# An antibody Fv against a DUF4087 domain

A tryptophan stands out on one strand of this site, close to an aspartate and a glutamate. The target is a DUF4087 domain-containing protein from Gammaproteobacteria, and the binder is an antibody Fv.

Target sequence: MKYFVILVSCIIIFSLWPSWSDGPYEVYWIDGEKSLGYSLGEGAYIRRIESPRKMEANEKYISMYACPDDSCGFYYIDKTKDHQFAEASEFVFGPYTKAKFMELQQTMLLPKLDTE

Starting design: VH: QVQLQQSDAELVKPGASVKISCKASGYVFTNYYIHWVKQKPEQGLEWIGYINPSSGTGKYNEKFKGKATLTADKSSSTAYMQLNSLTSEDSAVYFCKMEQGFYWGQGTTLTVSS VL: DIVMTQSQKFMSTSLGNRVSVTCKASQNVGNHVAWFQQKPGQSPKTLIYSATIRFSGVPDRFTGSGSGTDFTLTINNVQSEDLAEYFCQQGYSIPLTFGGGTKLEIK

In silico complex, binder last:
Amino acid sequence: MKYFVILVSCIIIFSLWPSWSDGPYEVYWIDGEKSLGYSLGEGAYIRRIESPRKMEANEKYISMYACPDDSCGFYYIDKTKDHQFAEASEFVFGPYTKAKFMELQQTMLLPKLDTE
Amino acid sequence: QVQLQQSDAELVKPGASVKISCKASGYVFTNYYIHWVKQKPEQGLEWIGYINPSSGTGKYNEKFKGKATLTADKSSSTAYMQLNSLTSEDSAVYFCKMEQGFYWGQGTTLTVSS
Amino acid sequence: DIVMTQSQKFMSTSLGNRVSVTCKASQNVGNHVAWFQQKPGQSPKTLIYSATIRFSGVPDRFTGSGSGTDFTLTINNVQSEDLAEYFCQQGYSIPLTFGGGTKLEIK
Repeated sequence: MKYFVILVSCIIIFSLWPSWSDGPYEVYWIDGEKSLGYSLGEGAYIRRIESPRKMEANEKYISMYACPDDSCGFYYIDKTKDHQFAEASEFVFGPYTKAKFMELQQTMLLPKLDTE
Repeated sequence: QVQLQQSDAELVKPGASVKISCKASGYVFTNYYIHWVKQKPEQGLEWIGYINPSSGTGKYNEKFKGKATLTADKSSSTAYMQLNSLTSEDSAVYFCKMEQGFYWGQGTTLTVSS
Repeated sequence: DIVMTQSQKFMSTSLGNRVSVTCKASQNVGNHVAWFQQKPGQSPKTLIYSATIRFSGVPDRFTGSGSGTDFTLTINNVQSEDLAEYFCQQGYSIPLTFGGGTKLEIK
């Protein structure tokens, strides 16, 4: 969880940091869309999934609840298969129902998401 | 080497339709949206819309809904824009570009003339 | 729709000078502004994205600045090859919109 240092007078500085990140993965805003992407540095990203709402990560995986095209579902990323030249279908999985995703969480040890 | 290669210039009559292609190479086609932009002589640039090559969905500038249809073919790494019911106001140079503005196609000139 | 206004349509300068091209957004767009260079008969080329970040291969004499509503492209040490039209674009919300352009002439 990102907690910015609490000095109110520095609010402008903290607006430049990503709202969520895990290694090369960052939530960013481009062309009117919020997305989870693979950072190439210097504000450039490879889009991985649109409209993320909840994310948790562990060493191997990212668990997500996301709403691409206003259709919500649960997803996971296998970080061990991703790189800057990979196609998303090789390591981004979903959408799943909540029930199916909770089953996958237990069998694959995916990061647990808040049940909200 | 990233490249967006557009189809050749078109000369068409009013009322016709045209389909402009944009073939991508040098990168993973499905990782980036393709945007389309219109430029008339001595005028600025207008954003038409984008296509998500992965899902086949896109979004349009309201001004171009009904005029433009955006599609993508993953197997050929090619995006398409169809323009319908052409009038002289549709005469312009049309560009495809990768999202974030990194690479632009060379442009396709469309001339609609009686 | 967000209107991007480039108040100067034409600018004239001499080699080696510093020029600034300005762009105003009709509402706050954060840092979601790009700058493009277009030479006659060519497609646009990206100079700056995210308001301040130079695209690969762009000379460091091009700098971008600003955030919110007021944005500037500065060209230091203007060269003859900088003869072009310059456009800003907001990438904050759709429809994406461009400034009207600024044509730079070099004497």

Every structure and every verdict on binding here is a prediction from a model, with nothing measured. Numbering runs sequentially along each chain; binder residues are marked VH or VL, and unmarked residues belong to the target. Each round makes swaps in the incumbent, the best design so far, and is judged against it.

## CDR-H1 and the edges of the site

Round 1 pairs VH Y32V with VL S50Y, and the calculation strongly disfavors it. VH Tyr32 in CDR-H1 only grazes Leu40, Tyr45 and Ile46, while VL Ser50 in CDR-L2 brushes Gly43. The variant has no reliable modelled pose. Shrinking one side chain may leave a gap, or enlarging the other may crowd the target.

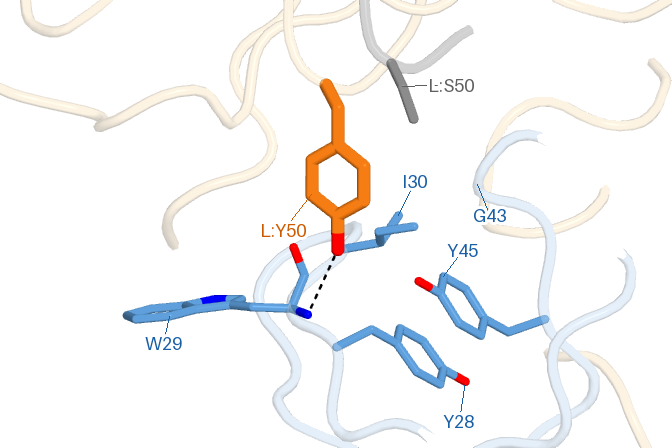
VL S50Y near Trp29, Gly43 and Tyr45, with the old side chain gray, the new one orange and target residues blue. The close-ups each come from a single predicted structure, whose polar contacts are dashed; the text follows the consensus of the predictions, so the two can differ.

Round 2, with VH V28N, N31M and Y32A plus VL Y92N, is disfavored. In the incumbent, VH Val28 rests on Phe85 and Glu87, VH Asn31 hydrogen-bonds to Arg48 and the Ala86 backbone, and the VL Tyr92 backbone bonds to Trp29. No dependable pose emerges, though methionine could not reproduce the asparagine's side-chain bonds.

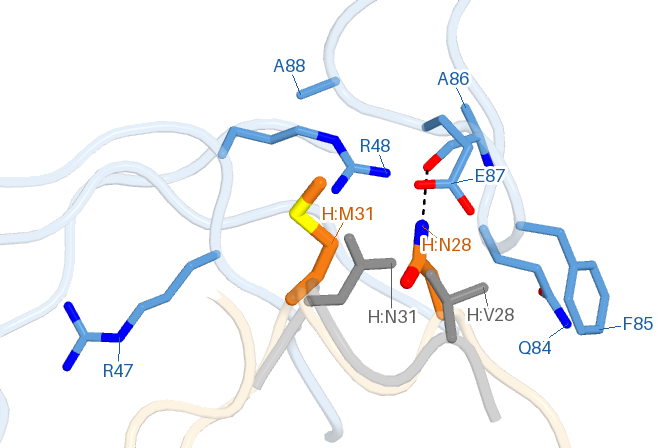
VH N31M and V28N near Arg48, Phe85, Ala86 and Glu87.

Round 3 combines VH V28G, Y32G, Y33H and S55E and is heavily disfavored. VH Tyr33 lies against Arg47 and hydrogen-bonds to Glu50, and VH Ser55 sits beside Asp69. With the new pose uncertain, we can only suspect that the glycines remove support from CDR-H1 or that the glutamate repels Asp69.

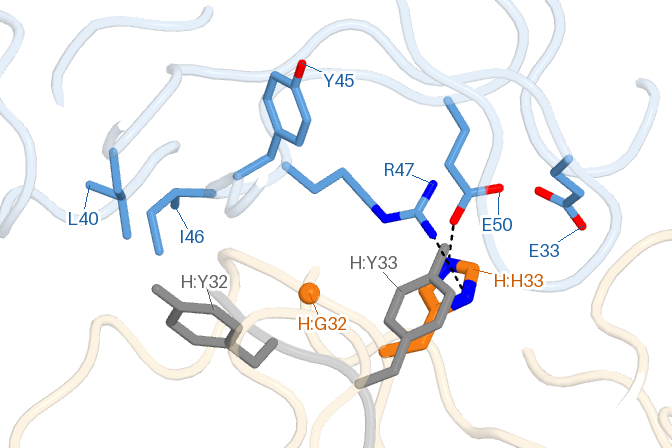
VH Y33H and Y32G near Tyr45, Ile46, Arg47 and Glu50.

## CDR-L3 and CDR-H2

Round 4 brings VH T57V and VL Y92F, which the calculation favors, so both enter the incumbent. Each swap removes a hydroxyl. VH Val57 in CDR-H2 gives up the threonine's hydrogen bond to Asp69 but stays in contact with it. VL Phe92 in CDR-L3 keeps the backbone bond to Trp29 and now also packs against it, while VH Tyr32 settles onto Ile46. Closer nonpolar contact may explain the gain, but neither swap is tested alone.

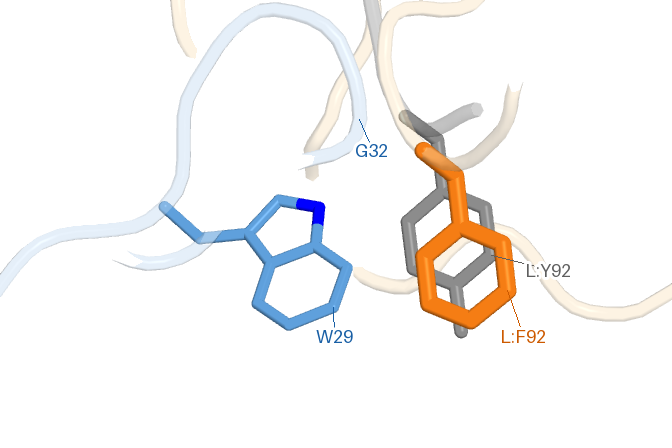
VL Y92F beside Trp29 and Gly32.

In round 5, the single swap VL I94R is favored and carried forward. The isoleucine hardly reaches Asp31, whereas the long, positive arginine forms a salt bridge with Glu33. That charge pairing seems to outweigh the loss of hydrogen bonds from VH Tyr50 to Glu33 and from the VH Gln100 backbone to Asp31.

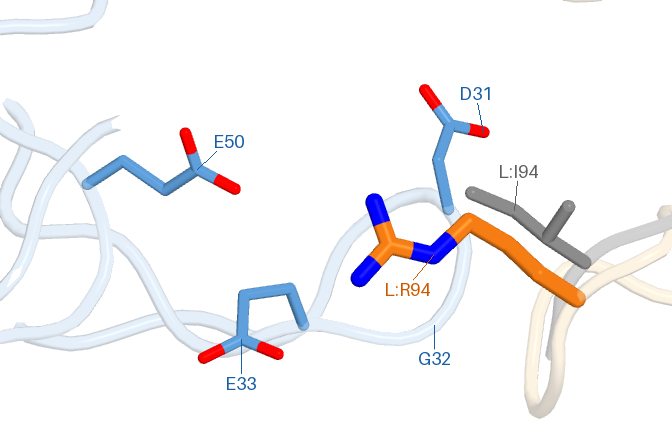
VL I94R near Asp31, Gly32, Glu33 and Glu50.

## CDR-H3 and the VL loops

Round 6 tries VH V28I, E99D and Q100H with the reversion VL F92Y, and is strongly disfavored. VH Ile28 extends its contact to Phe85 and Ala86. In CDR-H3, VH His100 adds a hydrogen bond to Tyr28, while VH Asp99 keeps the glutamate's salt bridge to Arg47 but leaves Ile30. VL Tyr92 still packs against Trp29, so that contact is not unique to phenylalanine.

Asp31 gains new partners but loses its hydrogen bonds to VH His35 and the VL Gly91 backbone. This rearrangement may be the cost; added contacts alone do not ensure stronger predicted binding.

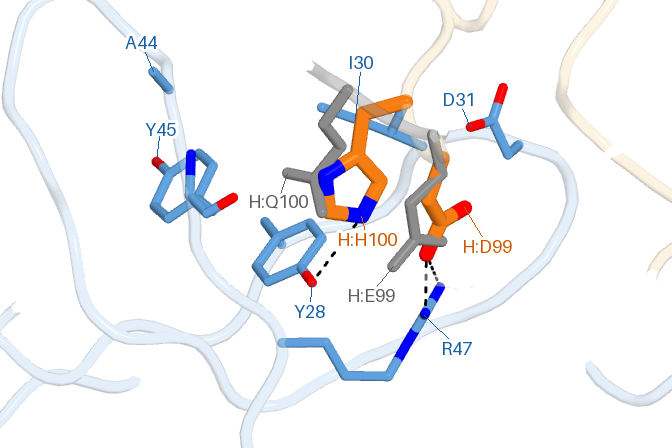
VH Q100H and E99D near Tyr28, Ile30, Asp31, Tyr45 and Arg47.

The calculation is essentially indifferent to round 7, VL T52S. Neither side chain at this CDR-L2 position makes lasting contact with the target, and the incumbent keeps its threonine.

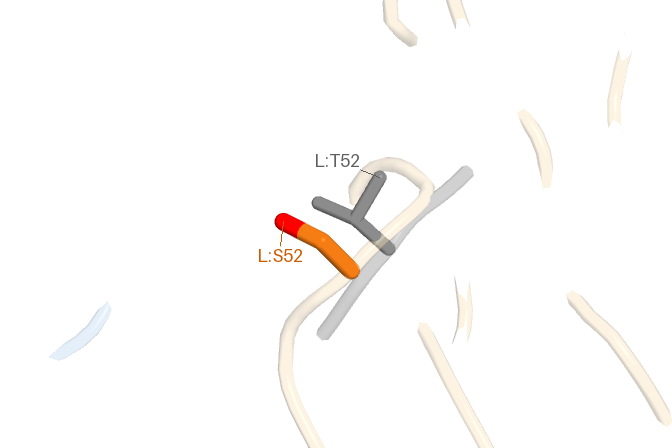
VL T52S, with no target residue close enough to draw.

Round 8 joins VH N31M to VL H32Y, I53K and L96R, and is disfavored by a wide margin. These positions normally contact Ile46, Trp29, Glu42 and Asp31, respectively. Positive charges might seem suited to the two acids, yet the model finds no trustworthy pose. Added bulk or the lost asparagine bond to the Ala86 backbone could be responsible.

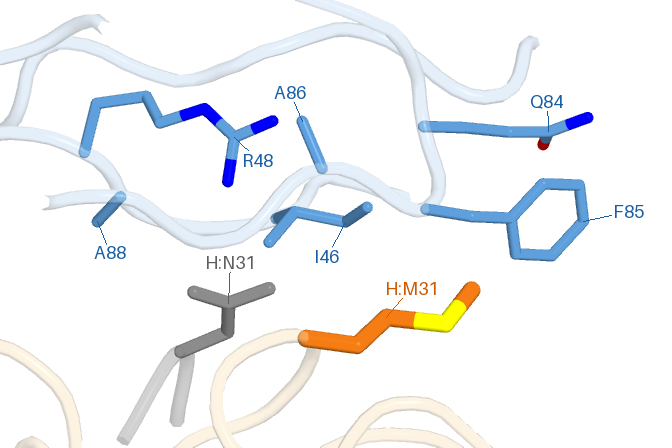
VH N31M near Ile46, Arg48 and Ala86.

## Around Arg47, Glu50 and Asp69

Round 9 makes VH Y33Q, K59Y and E99K together with VL F92L, and the calculation strongly disfavors the set. It removes the rings lying on Arg47 and Trp29, along with the lysine now paired with Asp70. It also puts a positive charge where VH Glu99 bridges to Arg47. Repulsion there is plausible, but the pose is too uncertain to tell.

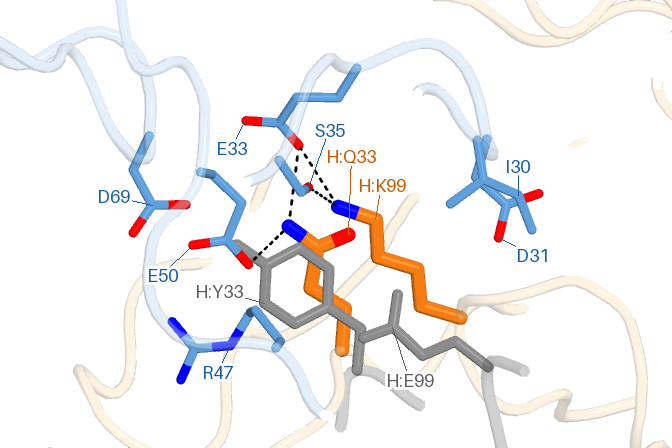
VH E99K and Y33Q near Ile30, Asp31, Arg47 and Glu50.

VH N52S, alone in round 10, is disfavored. In the incumbent, this CDR-H2 asparagine hydrogen-bonds to Asp69; the shorter serine merely skims Glu50. The VH Ser55 bond to Asp69 and the VH Lys59 bridge to Asp70 also vanish, suggesting that the asparagine helps position its loop.

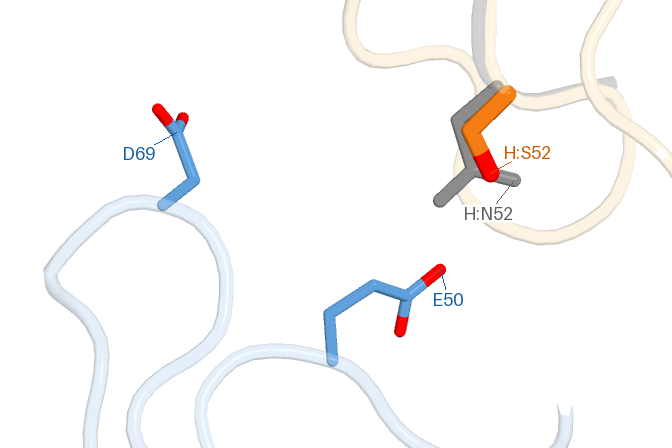
VH N52S near Glu50 and Asp69.

Round 11 combines VH Y33Q and V57K with VL I53H and R94N, and is sharply disfavored. VH Gln33 hydrogen-bonds to Glu33, Arg47 and Glu50, but VH Lys57 touches Asp69 without forming a salt bridge, and VL His53 loses hold of Glu42. VL Asn94 gives up the bridge to Glu33, which VH Lys59 takes over. The VH His35 bond to Asp31 disappears too, as do the CDR-H2 bonds to Asp69. The new polar contacts apparently fail to repay these losses.

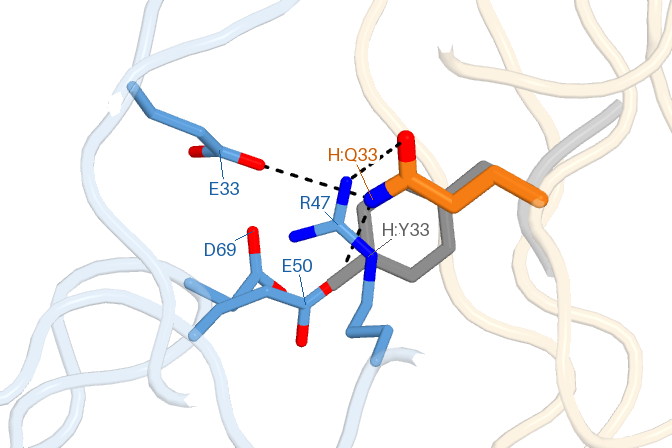
VH Y33Q near Glu33, Arg47, Glu50 and Asp69.

## Around Asp31 and Glu33

Round 12 changes only VL L96Q, which the calculation strongly disfavors. This CDR-L3 leucine packs against Asp31, and with glutamine no reliable pose is found. The leucine probably supplies a close nonpolar fit that a flexible amide cannot, even beside an acid.

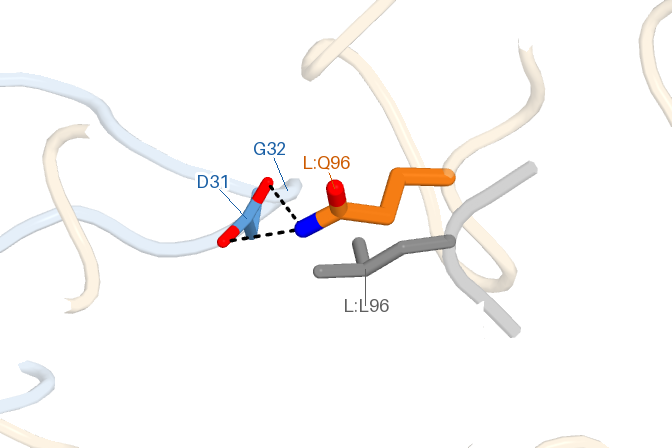
VL L96Q beside Asp31 and Gly32.

Round 13, VH E99D with VL S93A, is disfavored. VH Asp99 keeps the glutamate's Ile30 contact, its Arg47 bridge and its closeness to the like-charged Asp31. VL Ala93, like the serine, only grazes Gly32, and VL Arg94 even gains a bridge to Glu50. The contacts do not explain this result.

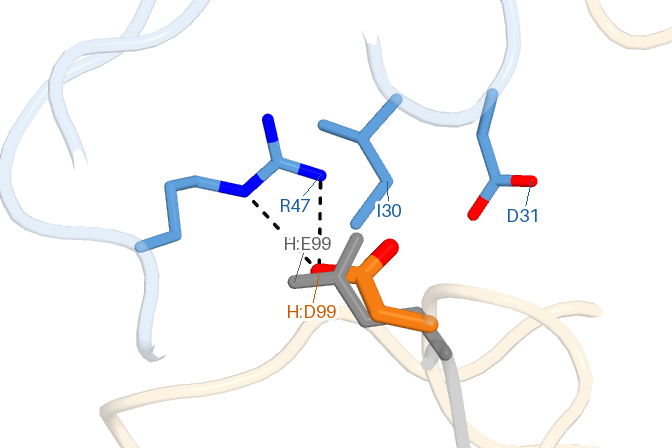
VH E99D near Ile30, Asp31 and Arg47.

Round 14 introduces VH Y33F, Y50M and K59R with VL S93V; it is favored and becomes the incumbent. VH Phe33 loses the hydrogen bond to Glu50 but keeps its ring against Arg47 and Glu50. VH Met50 packs against Asp31, where the tyrosine only brushed Glu50. VH Arg59 bridges to Glu33, replacing the lysine's pairing with Asp70.

VL Val93 still barely meets Gly32, whose backbone bond shifts from VL Gly91 to VL Phe92, and VL Arg94 adds a bond to the Asp31 backbone. A better fit around this acidic turn may underlie the gain, though no swap can take individual credit.

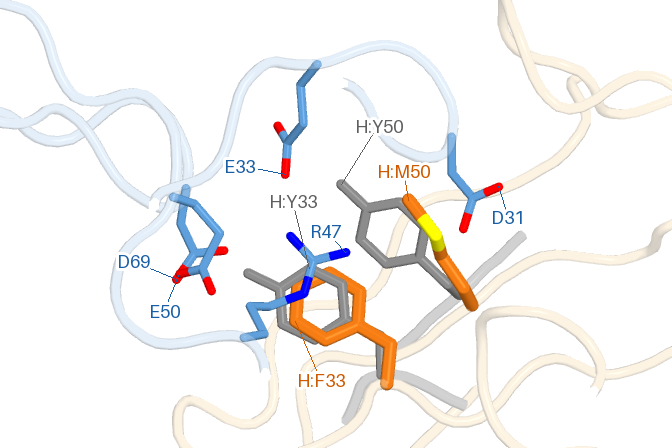
VH Y33F and Y50M near Asp31, Glu33, Arg47 and Glu50.

Round 15 applies VH N31S, H35D and Q100E plus VL R94V, and is heavily disfavored. The replaced residues bond to Arg48, Asp31, the Tyr45 backbone and Glu33, respectively. No dependable pose results. Adding two acids and removing an arginine near Asp31 and Glu33 probably creates repulsion, and the serine may also fall short of Arg48.

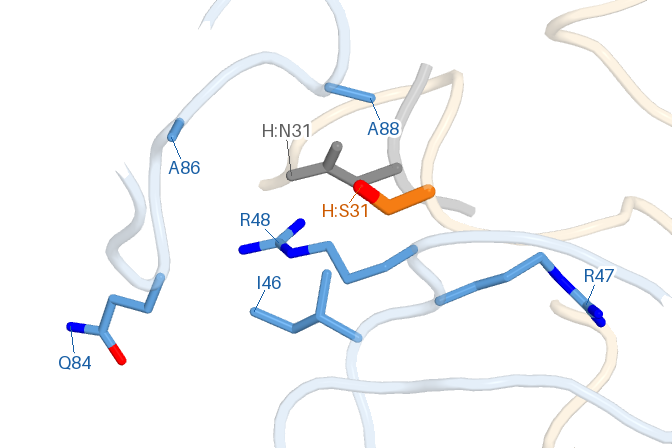
VH N31S near Ile46, Arg47, Arg48 and Ala86.

## What the target wants

The best design is the round 14 incumbent, which the calculation strongly favors over the start. It carries VH Y33F, Y50M, T57V and K59R and VL Y92F, S93V and I94R, and its interface is modelled with confidence.

Final design: VH: QVQLQQSDAELVKPGASVKISCKASGYVFTNYFIHWVKQKPEQGLEWIGMINPSSGVGRYNEKFKGKATLTADKSSSTAYMQLNSLTSEDSAVYFCKMEQGFYWGQGTTLTVSS VL: DIVMTQSQKFMSTSLGNRVSVTCKASQNVGNHVAWFQQKPGQSPKTLIYSATIRFSGVPDRFTGSGSGTDFTLTINNVQSEDLAEYFCQQGFVRPLTFGGGTKLEIK

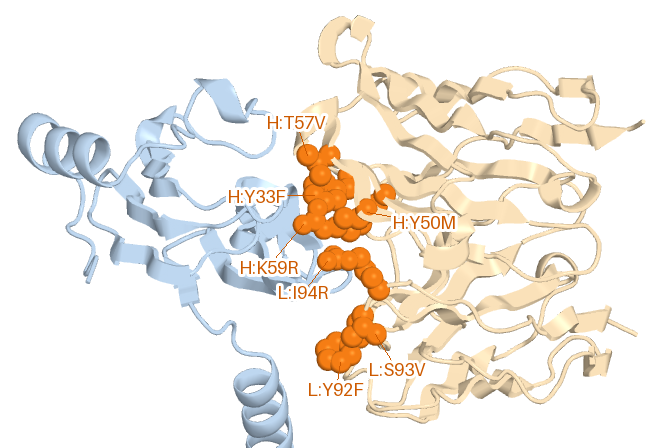
The final complex, with the target pale blue, the binder pale orange and side chains that differ from the start as orange spheres.

The predictions favor positive charge directed at Glu33, from VL Arg94 and VH Arg59, and an enclosed Asp31, hydrogen-bonded by VH His35 and flanked by nonpolar VL Leu96 and VH Met50. Single swaps support VL Arg94, VL Leu96 and the amide of VH Asn52; the other preferences rest on grouped swaps and modelled contacts.

Elsewhere, the favored designs keep rings at VL 32 and 92 against Trp29 and at VH 33 against Arg47, with VH Glu99 balancing that arginine's charge. Amides at VH 31 and 100 bond to Arg48 and the target backbone, while VH Val28, VH Val57 and VL Ile53 cover the edges.

The predictions argue against a polar replacement for VL Leu96 or shortening VH Asn52. More tentatively, they discourage trimming CDR-H1, altering VH Glu99, adding acids near Asp31, or assuming that any positive residue near an acid will help.